# Fitting a nanobody to the sheet of a dehydratase

An exposed β-sheet poses an awkward chemical problem. Greasy and charged side chains lie side by side, so a binder has to cover the first kind without stripping the second of water and leaving them unpaired. The site on this target, a 3-hydroxyacyl-ACP dehydratase from Actinomycetes, presented such a mixture across its strands and their adjoining loops.

Target sequence: MIDHAGIRNIIPHRHPVLLVDAVLELSPFDRIVTVKAISGSEPCYARMAEGLGSSAFAYPKPLLIESFAQSGAVLWLESIKSRGESLNGTLIFAAARNVEFHRPVYPGDTVRHTLKIDQLVGNNAFLSGRSFVGDEPVMTVAEAIAVVRPNEGIARRA

The starting binder was a 122-residue nanobody: QVQLQESGGGLVQAGGSLRLSCAASGTLSKYLLLGWYRQAPGKERELVAGINILDDTDYADSVKGRFTISRDNAKNTVYLQMNSLKPEDTAVYYCAVLRRRPRPDNPLEQYWGQGTQVTVSS

The predicted pose of the binder on its target:
Amino acid sequence: MIDHAGIRNIIPHRHPVLLVDAVLELSPFDRIVTVKAISGSEPCYARMAEGLGSSAFAYPKPLLIESFAQSGAVLWLESIKSRGESLNGTLIFAAARNVEFHRPVYPGDTVRHTLKIDQLVGNNAFLSGRSFVGDEPVMTVAEAIAVVRPNEGIARRA
Amino acid sequence: QVQLQESGGGLVQAGGSLRLSCAASGTLSKYLLLGWYRQAPGKERELVAGINILDDTDYADSVKGRFTISRDNAKNTVYLQMNSLKPEDTAVYYCAVLRRRPRPDNPLEQYWGQGTQVTVSS
Repeated sequence: MIDHAGIRNIIPHRHPVLLVDAVLELSPFDRIVTVKAISGSEPCYARMAEGLGSSAFAYPKPLLIESFAQSGAVLWLESIKSRGESLNGTLIFAAARNVEFHRPVYPGDTVRHTLKIDQLVGNNAFLSGRSFVGDEPVMTVAEAIAVVRPNEGIARRA
Repeated sequence: QVQLQESGGGLVQAGGSLRLSCAASGTLSKYLLLGWYRQAPGKERELVAGINILDDTDYADSVKGRFTISRDNAKNTVYLQMNSLKPEDTAVYYCAVLRRRPRPDNPLEQYWGQGTQVTVSS
């Protein structure tokens, strides 16, 4: 288990865009389980008009994807660290494909992300996973791609 | 059910060039990664060059600056241009593609060609 303070030591994201609250399980090079509580105080709900119906408060799909992506970054970076390695590079969440949204997420829900590394090839990580509220799936990401680019080869000459 | 056929291997002197081709039976643009791997006698198979679905390329350190991966989606063909060849480049070279079948629970699958021999004499 990794608490929120621990997550801040793994990935560079910060409020208002640090969207992982805790790591419940982590198996290096294999899988991760994370949680993100959704509060009515989230920045995405700032300046909401009065009189809106409940459906207007669905958590934005791009933020749900971002929370999922940050969970993948934690998995990959902790995996590399577990081998005593560090990558001199920039982690980029490059794409998600075949994303299905099964039901909306609302304030008061806790999202649980379950991700796995399907394959590592060179500097590419291929991941997949599902997100849940309780027992109900809310999102499936069939194909996620993360890339680490080494810094020594970027924009600098020897 | 991806079929891959490599061609372009052979014998070449050090400093020479070869161009490997890999004809794929499927549509290249749906593969997550297209790659060239090599295996020298007594060694593990290693990734030489890859190009992902976003056209990001990646190369083994030993071949950077000498090898170039490319693709022609219209011909469903992946290429490896090998320049400034060295004896240590001698290996069987394999084309591979990485894909997931459409169903969400299908595993990622890597499909391999038969391989083509590249021999670099000193």

All structures and binding effects described here were computed, and confirming them would take experiments. Residues are numbered sequentially along each chain, not by an antibody scheme. Each variant was made from the best design so far, called the parent, and replacements were always in the binder.

## CDR1 and the face of the sheet

Leu32Asn/Ile53Gln was predicted to bind far more loosely than the starting design. Binder Leu32, in CDR1, had rested against target Phe126 and Glu143, while Ile53, in CDR2, lay against target Arg97. The variant could not be placed reliably and was dropped. Amides are costly to bury without hydrogen-bond partners, which may have been the trouble.

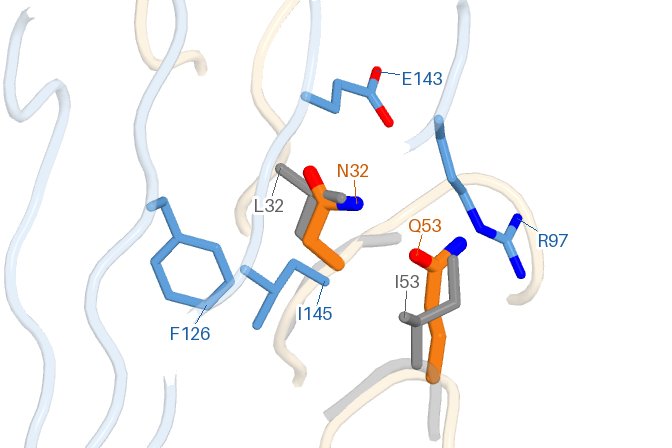
Leu32Asn/Ile53Gln is overlaid on the parent's pose, with old side chains in gray, new ones in orange, and target Arg97, Phe126, Glu143 and Ile145 in blue. Throughout, dashed lines are the polar contacts of just the one model drawn; a bond that most other predictions lack is treated as absent in the text.

Leu33Trp/Leu98Trp, also built from the starting design, was modelled as a much weaker binder. Binder Leu33 had touched target Val121, and Leu98, in CDR3, had touched target Gln119 and Phe126. No dependable binding arrangement emerged. Two bulky indole rings may have crowded this patch, and the parent stayed as it was.

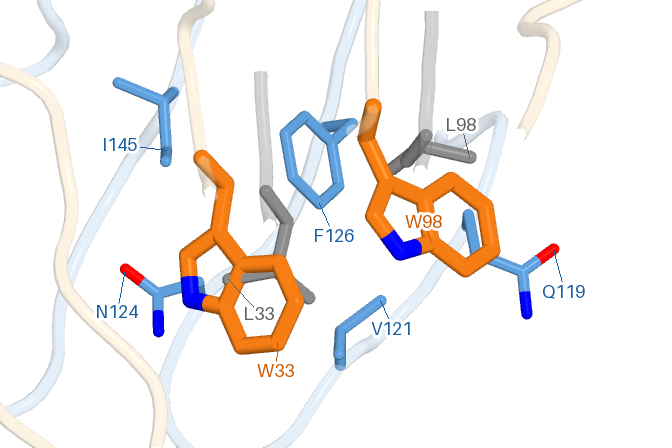
Leu33Trp/Leu98Trp is shown with target Gln119, Val121, Asn124 and Phe126.

Predicted binding by Leu33Phe/Tyr59Trp surpassed that of the parent. Where binder Leu33 had reached only target Val121, the phenyl ring also lay against target Asn124 and Phe126. Binder Tyr59 had made no lasting contact, and its replacement merely grazed target Arg156.

The nanobody also shifted, adding backbone hydrogen bonds from its Ser29 and Lys30 to target Arg97, and a hydrogen bond from its Asp58 to target Asn124. Broader coverage by the flat ring is a plausible explanation, although neither replacement was tested alone. Both were carried forward.

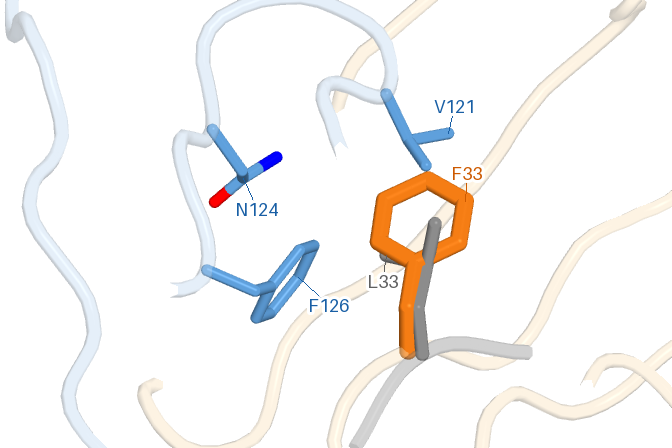
Leu33Phe is shown with target Val121, Asn124 and Phe126.

Leu32Phe/Phe33Leu made the binder far less sticky in the predictions and was discarded. The swap put a ring where binder Leu32 had met target Phe126 and Glu143, and removed the one covering target Val121, Asn124 and Phe126. Its position on the target was uncertain. Because the starting design had docked with Leu33, the extra bulk at position 32 may have contributed.

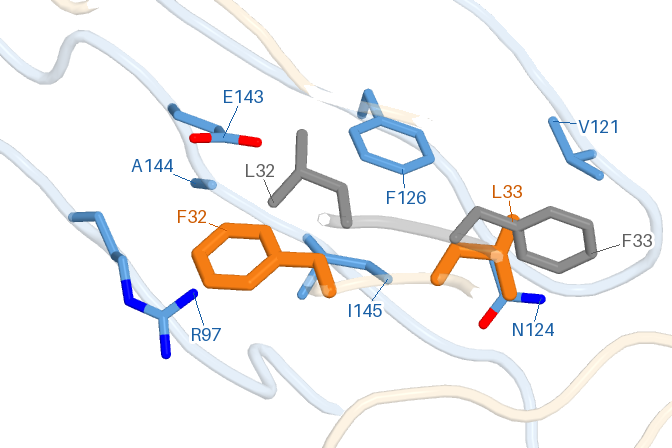
Leu32Phe/Phe33Leu appears among target Arg97, Val121, Asn124, Phe126 and Glu143.

## CDR2 and the strand carrying target Ala94

Asp56Tyr/Asp58Gln/Arg103Ser was predicted to bind more tightly and became the parent. Binder Asp56 had formed a salt bridge with target Arg149. Tyrosine gave up that charge pair but stayed against the arginine and reached target Ala94 and Val147, a nonpolar surface suited to a ring. Binder Gln58 kept the aspartate's hydrogen bonds to target Asn124 and the Asn123 backbone, while position 103 made no stable contact before or after.

The binder shifted again, losing its backbone bonds to target Arg97 but bringing its Leu98 against target Val121 and its Leu108 against target Gln119. The added packing may have outweighed the lost polar contacts.

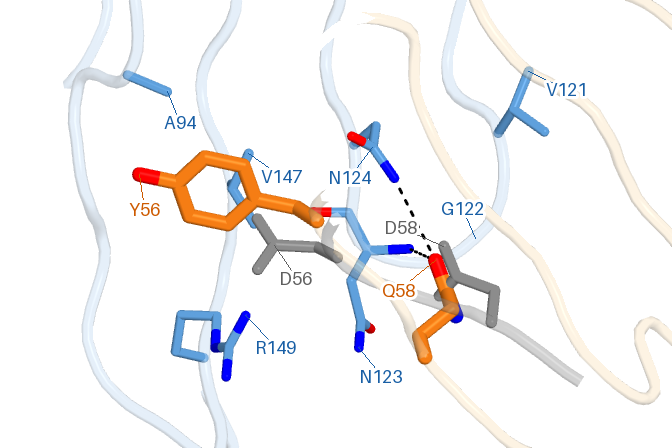
Asp56Tyr and Asp58Gln are shown with target Ala94, Gly122, Asn123, Asn124, Val147 and Arg149.

Built from that parent, Tyr56Trp/Arg100His/Leu108Asn was computed to be the weaker binder and was not kept. Trp56 retained the tyrosine's contacts and added target Ile92. Binder Arg100 had made a salt bridge to target Asp118 and a hydrogen bond to the target's Ala142 backbone, whereas histidine bonded to target Glu143, and binder Arg101 took over the salt bridge.

Binder Leu108 had lain against target Asp118, Gln119 and Phe126, but asparagine only brushed the first two. Binder Leu98 also lost target Val121. These CDR3 losses may have exceeded anything the larger ring offered.

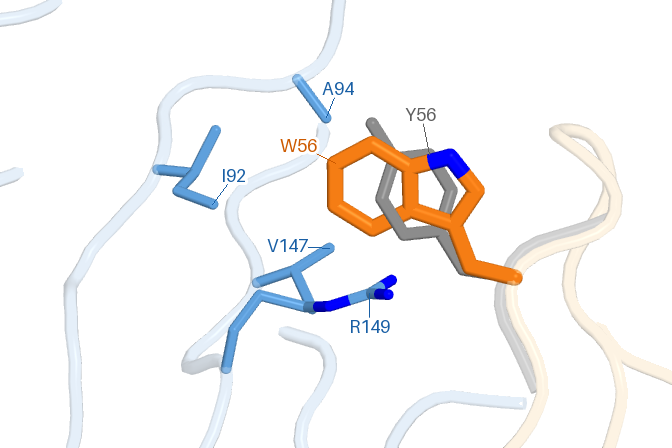
Tyr56Trp is shown beside target Ile92, Ala94, Val147 and Arg149.

Modelled binding by Leu54Ala/Pro102Glu exceeded the parent's, and both replacements were kept. Binder Leu54 had covered target Ala94, Ala95 and Ile145. Alanine retained only Ala94 of these, but gained a backbone hydrogen bond to target Arg157. Binder position 102 had no steady partner in either form.

Nearby, binder Asp55 met target Arg157 and binder Tyr56 reached target Ile92, though binder Leu98 left target Val121. A smaller side chain may have let the rest of CDR2 settle more closely.

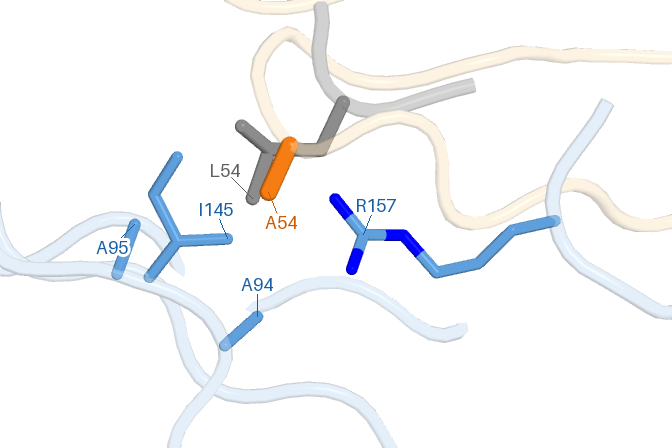
Leu54Ala is shown with target Ala94, Ala95, Ile145 and Arg157.

## Around target Asn124 and out to the rim

Phe33Val/Ile53Leu/Arg100Leu left the binder much less sticky by prediction, and the parent was retained. It removed the ring over target Val121, Asn124 and Phe126, along with the salt bridge that binder Arg100 now made to target Glu143. Binder Ile53 had only skimmed target Arg97 and Ile145. With no trustworthy structure for the variant, lost packing and lost charge pairing were both possible causes.

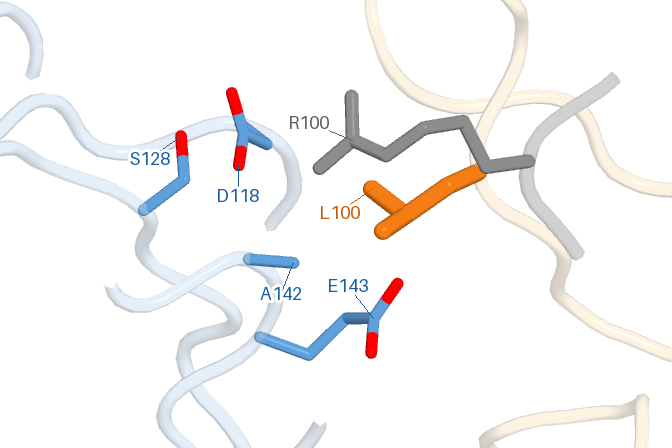
Arg100Leu is overlaid on the parent's pose near target Asp118, Ser128, Ala142 and Glu143.

Asn52Phe/Gln58Leu was expected to bind far more loosely and was set aside. Both original amides had hydrogen-bonded to target Asn124, and binder Gln58 also held the backbone of target Asn123. Neither new side chain can make such bonds, which may explain why the variant found no convincing fit.

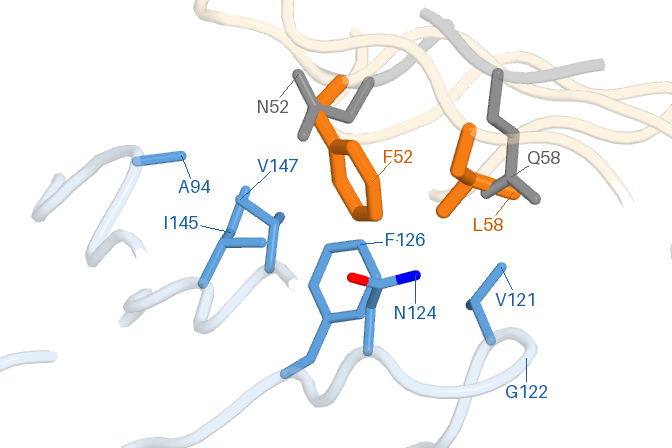
Asn52Phe/Gln58Leu is shown with target Val121, Gly122, Asn124 and Ile145.

Asp55Thr/Asn106Arg was modelled as the stronger binder and became the parent. Binder Asp55 had leaned on target Arg157, but threonine had no persistent contact, and neither did either residue at position 106. Elsewhere, binder Pro104 came to rest on target Arg130. The pair made the binder more positive, but the contacts did not clearly explain the gain.

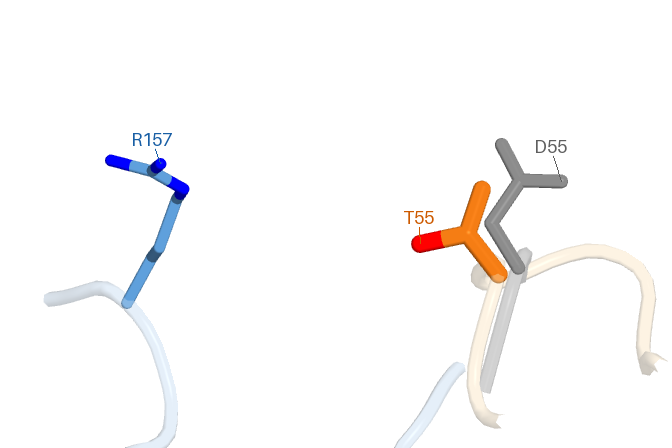
Asp55Thr is shown with target Arg157.

## From target Phe126 across to Arg97

Predicted binding by Leu32Val/Ile53Met trailed the parent's by a wide margin, so it was dropped. Val32 kept the leucine's partners, target Phe126 and Glu143, and Met53 lay more fully against target Arg97 and Ile145 than isoleucine had. Binder Leu108 also gained target Gln119.

However, binder Arg100 lost its salt bridge to target Glu143, and binder Pro104 left target Arg130. Packing that looked acceptable locally may have come at the expense of CDR3.

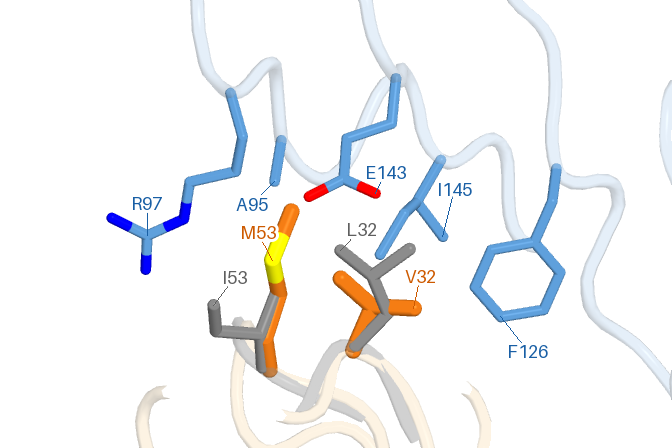
Leu32Val/Ile53Met appears with target Arg97, Phe126, Glu143 and Ile145.

Phe33Ile/Ser103Thr was computed to make the binder far less sticky and went no further. Binder Ser103 had been only in glancing contact with target Arg130 and Ala142, whereas Phe33 spanned target Val121, Asn124 and Phe126. The variant had no reliable placement, perhaps because a branched side chain could not stand in for a flat ring.

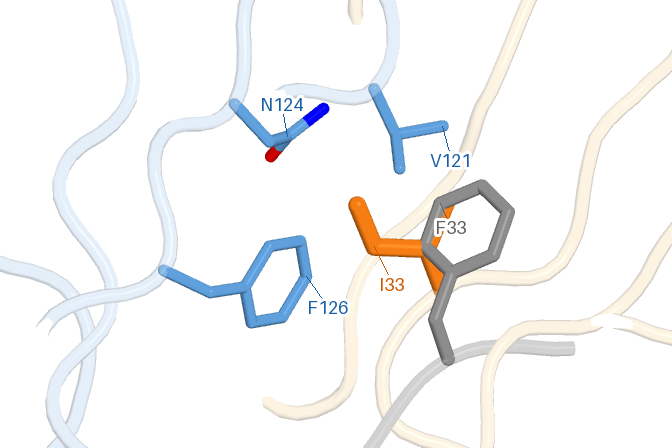
Phe33Ile is shown with target Val121, Asn124 and Phe126.

Ala54Glu/Arg100Tyr was predicted to be much looser than the parent and was discarded. Glu54 kept the alanine's contact with target Ala94, added target Ala95 and formed a salt bridge with target Arg97. Tyr100 lay against target Asn98, giving up the arginine's salt bridge to target Glu143. Binder Arg101 picked up that partner, but binder Pro104 lost target Arg130. The new charge pairs apparently could not repay the cost of rearranging CDR3 or partly burying a glutamate.

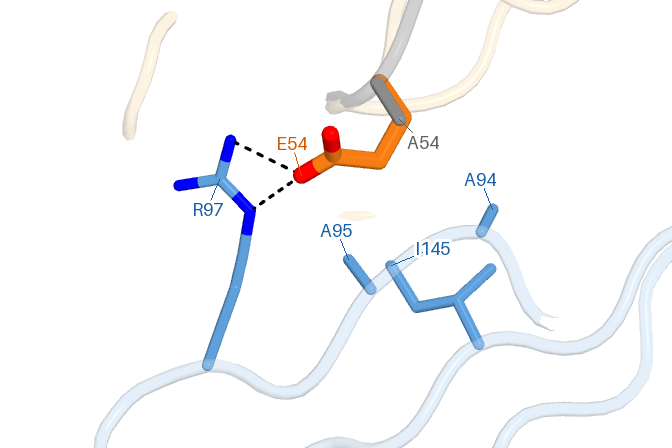
Ala54Glu is shown with target Ala94, Ala95, Arg97 and Ile145.

Leu32Phe/Leu98Lys/Leu108Phe, made from the same parent, was modelled as by far the weaker binder. All three leucines had touched target Phe126. Two larger rings and a charge may have disrupted this nonpolar cluster, though the complex was too uncertain to show how. None was carried forward.

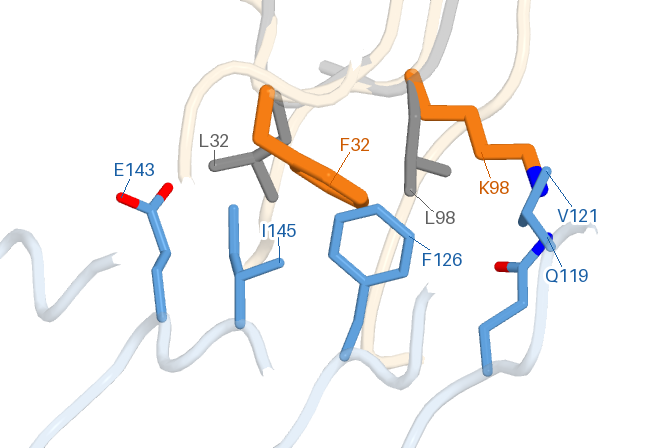
Leu32Phe and Leu98Lys are overlaid on the parent's pose near target Gln119, Val121, Phe126 and Glu143.

Computed binding by Phe33Ser/Thr57Trp fell far short of the parent's, and it was not kept. Serine still touched target Phe126 but lost the ring's contacts with target Val121 and Asn124. Binder Thr57 had had no regular partner, while tryptophan lay along target Ala155, Arg156 and Arg157. New hydrogen bonds also joined binder Gln58 to the target's Val121 backbone and binder Gln110 to target Gln119. These additions seemingly could not make up for the missing ring.

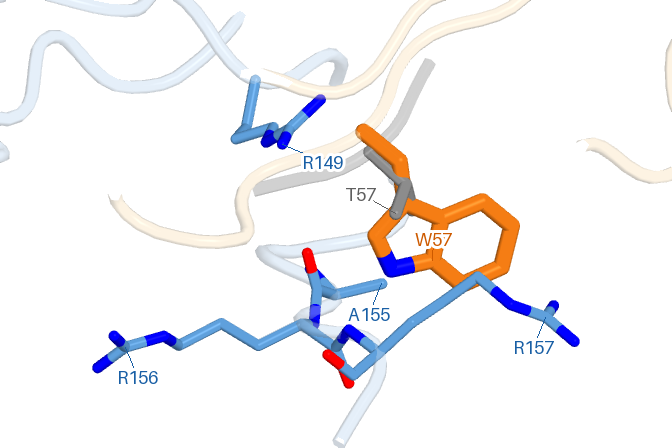
Thr57Trp is shown with target Arg149, Ala155, Arg156 and Arg157.

## The polar contacts of CDR2

Asn52Arg/Arg100Asn rendered the binder much less sticky in the predictions, leaving the parent unchanged. Binder Asn52 had hydrogen-bonded to target Asn124, and binder Arg100 had paired with target Glu143. The exchange preserved net charge yet gave no credible complex, suggesting that the location and reach of each group mattered.

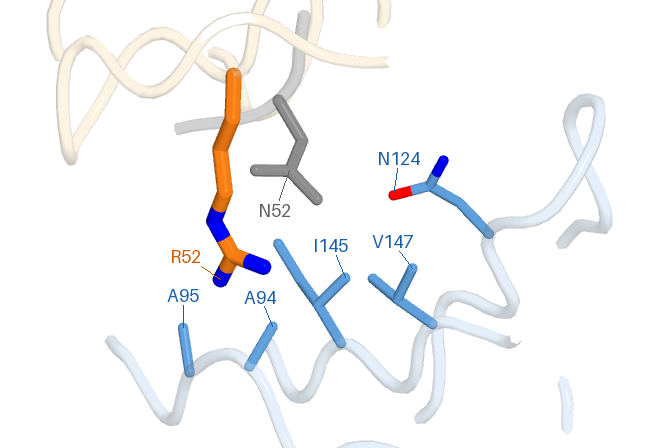
Asn52Arg is overlaid on the parent's pose near target Ala94, Asn124, Ile145 and Val147.

Leu32Arg/Gln58Asn was predicted to bind far more loosely and was dropped. It put a charge where binder Leu32 had met target Phe126 and Glu143, and shortened the amide that reached target Gly122, Asn123 and Asn124. Either change could have hurt, and without a well-defined complex the cause remained open.

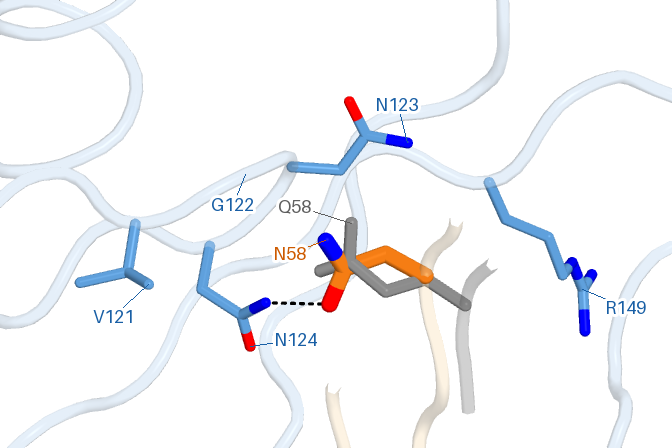
Gln58Asn is shown with target Gly122, Asn123 and Asn124.

## The interface as a whole

The best design carried Leu33Phe/Leu54Ala/Asp55Thr/Asp56Tyr/Asp58Gln/Tyr59Trp/Pro102Glu/Arg103Ser/Asn106Arg and was predicted to bind far better than the starting nanobody.

Its sequence: QVQLQESGGGLVQAGGSLRLSCAASGTLSKYLFLGWYRQAPGKERELVAGINIATYTQWADSVKGRFTISRDNAKNTVYLQMNSLKPEDTAVYYCAVLRRRESPDRPLEQYWGQGTQVTVSS

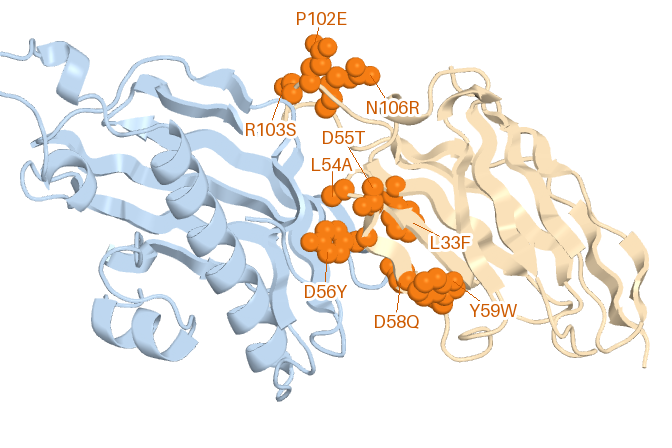
The final complex is shown with the target in pale blue, the binder in pale orange, and side chains that differ from the start as orange spheres.

The predictions favored a nonpolar cluster around target Phe126, made of leucines at binder positions 32, 98 and 108 and a phenylalanine at 33. In CDR2, they favored a small residue at 54, an aromatic at 56 over target Ile92, Ala94 and Val147, and hydrogen-bonding amides at 52 and 58 facing target Asn123 and Asn124.

In CDR3, they favored complementary charges, with binder Arg100 paired to target Glu143. The final model also paired binder Arg101 with target Asp118 and binder Asp105 with target Arg130, and set binder Pro104 against target Arg130, Thr140 and Ala142, although those three binder positions were never varied.

The predictions disfavored crowding the leucine cluster or making it polar, removing the ring at 33, turning the CDR2 amides into hydrocarbons, and replacing Arg100, even when new contacts appeared elsewhere. Because every variant combined replacements, each of these single-position preferences remains an inference.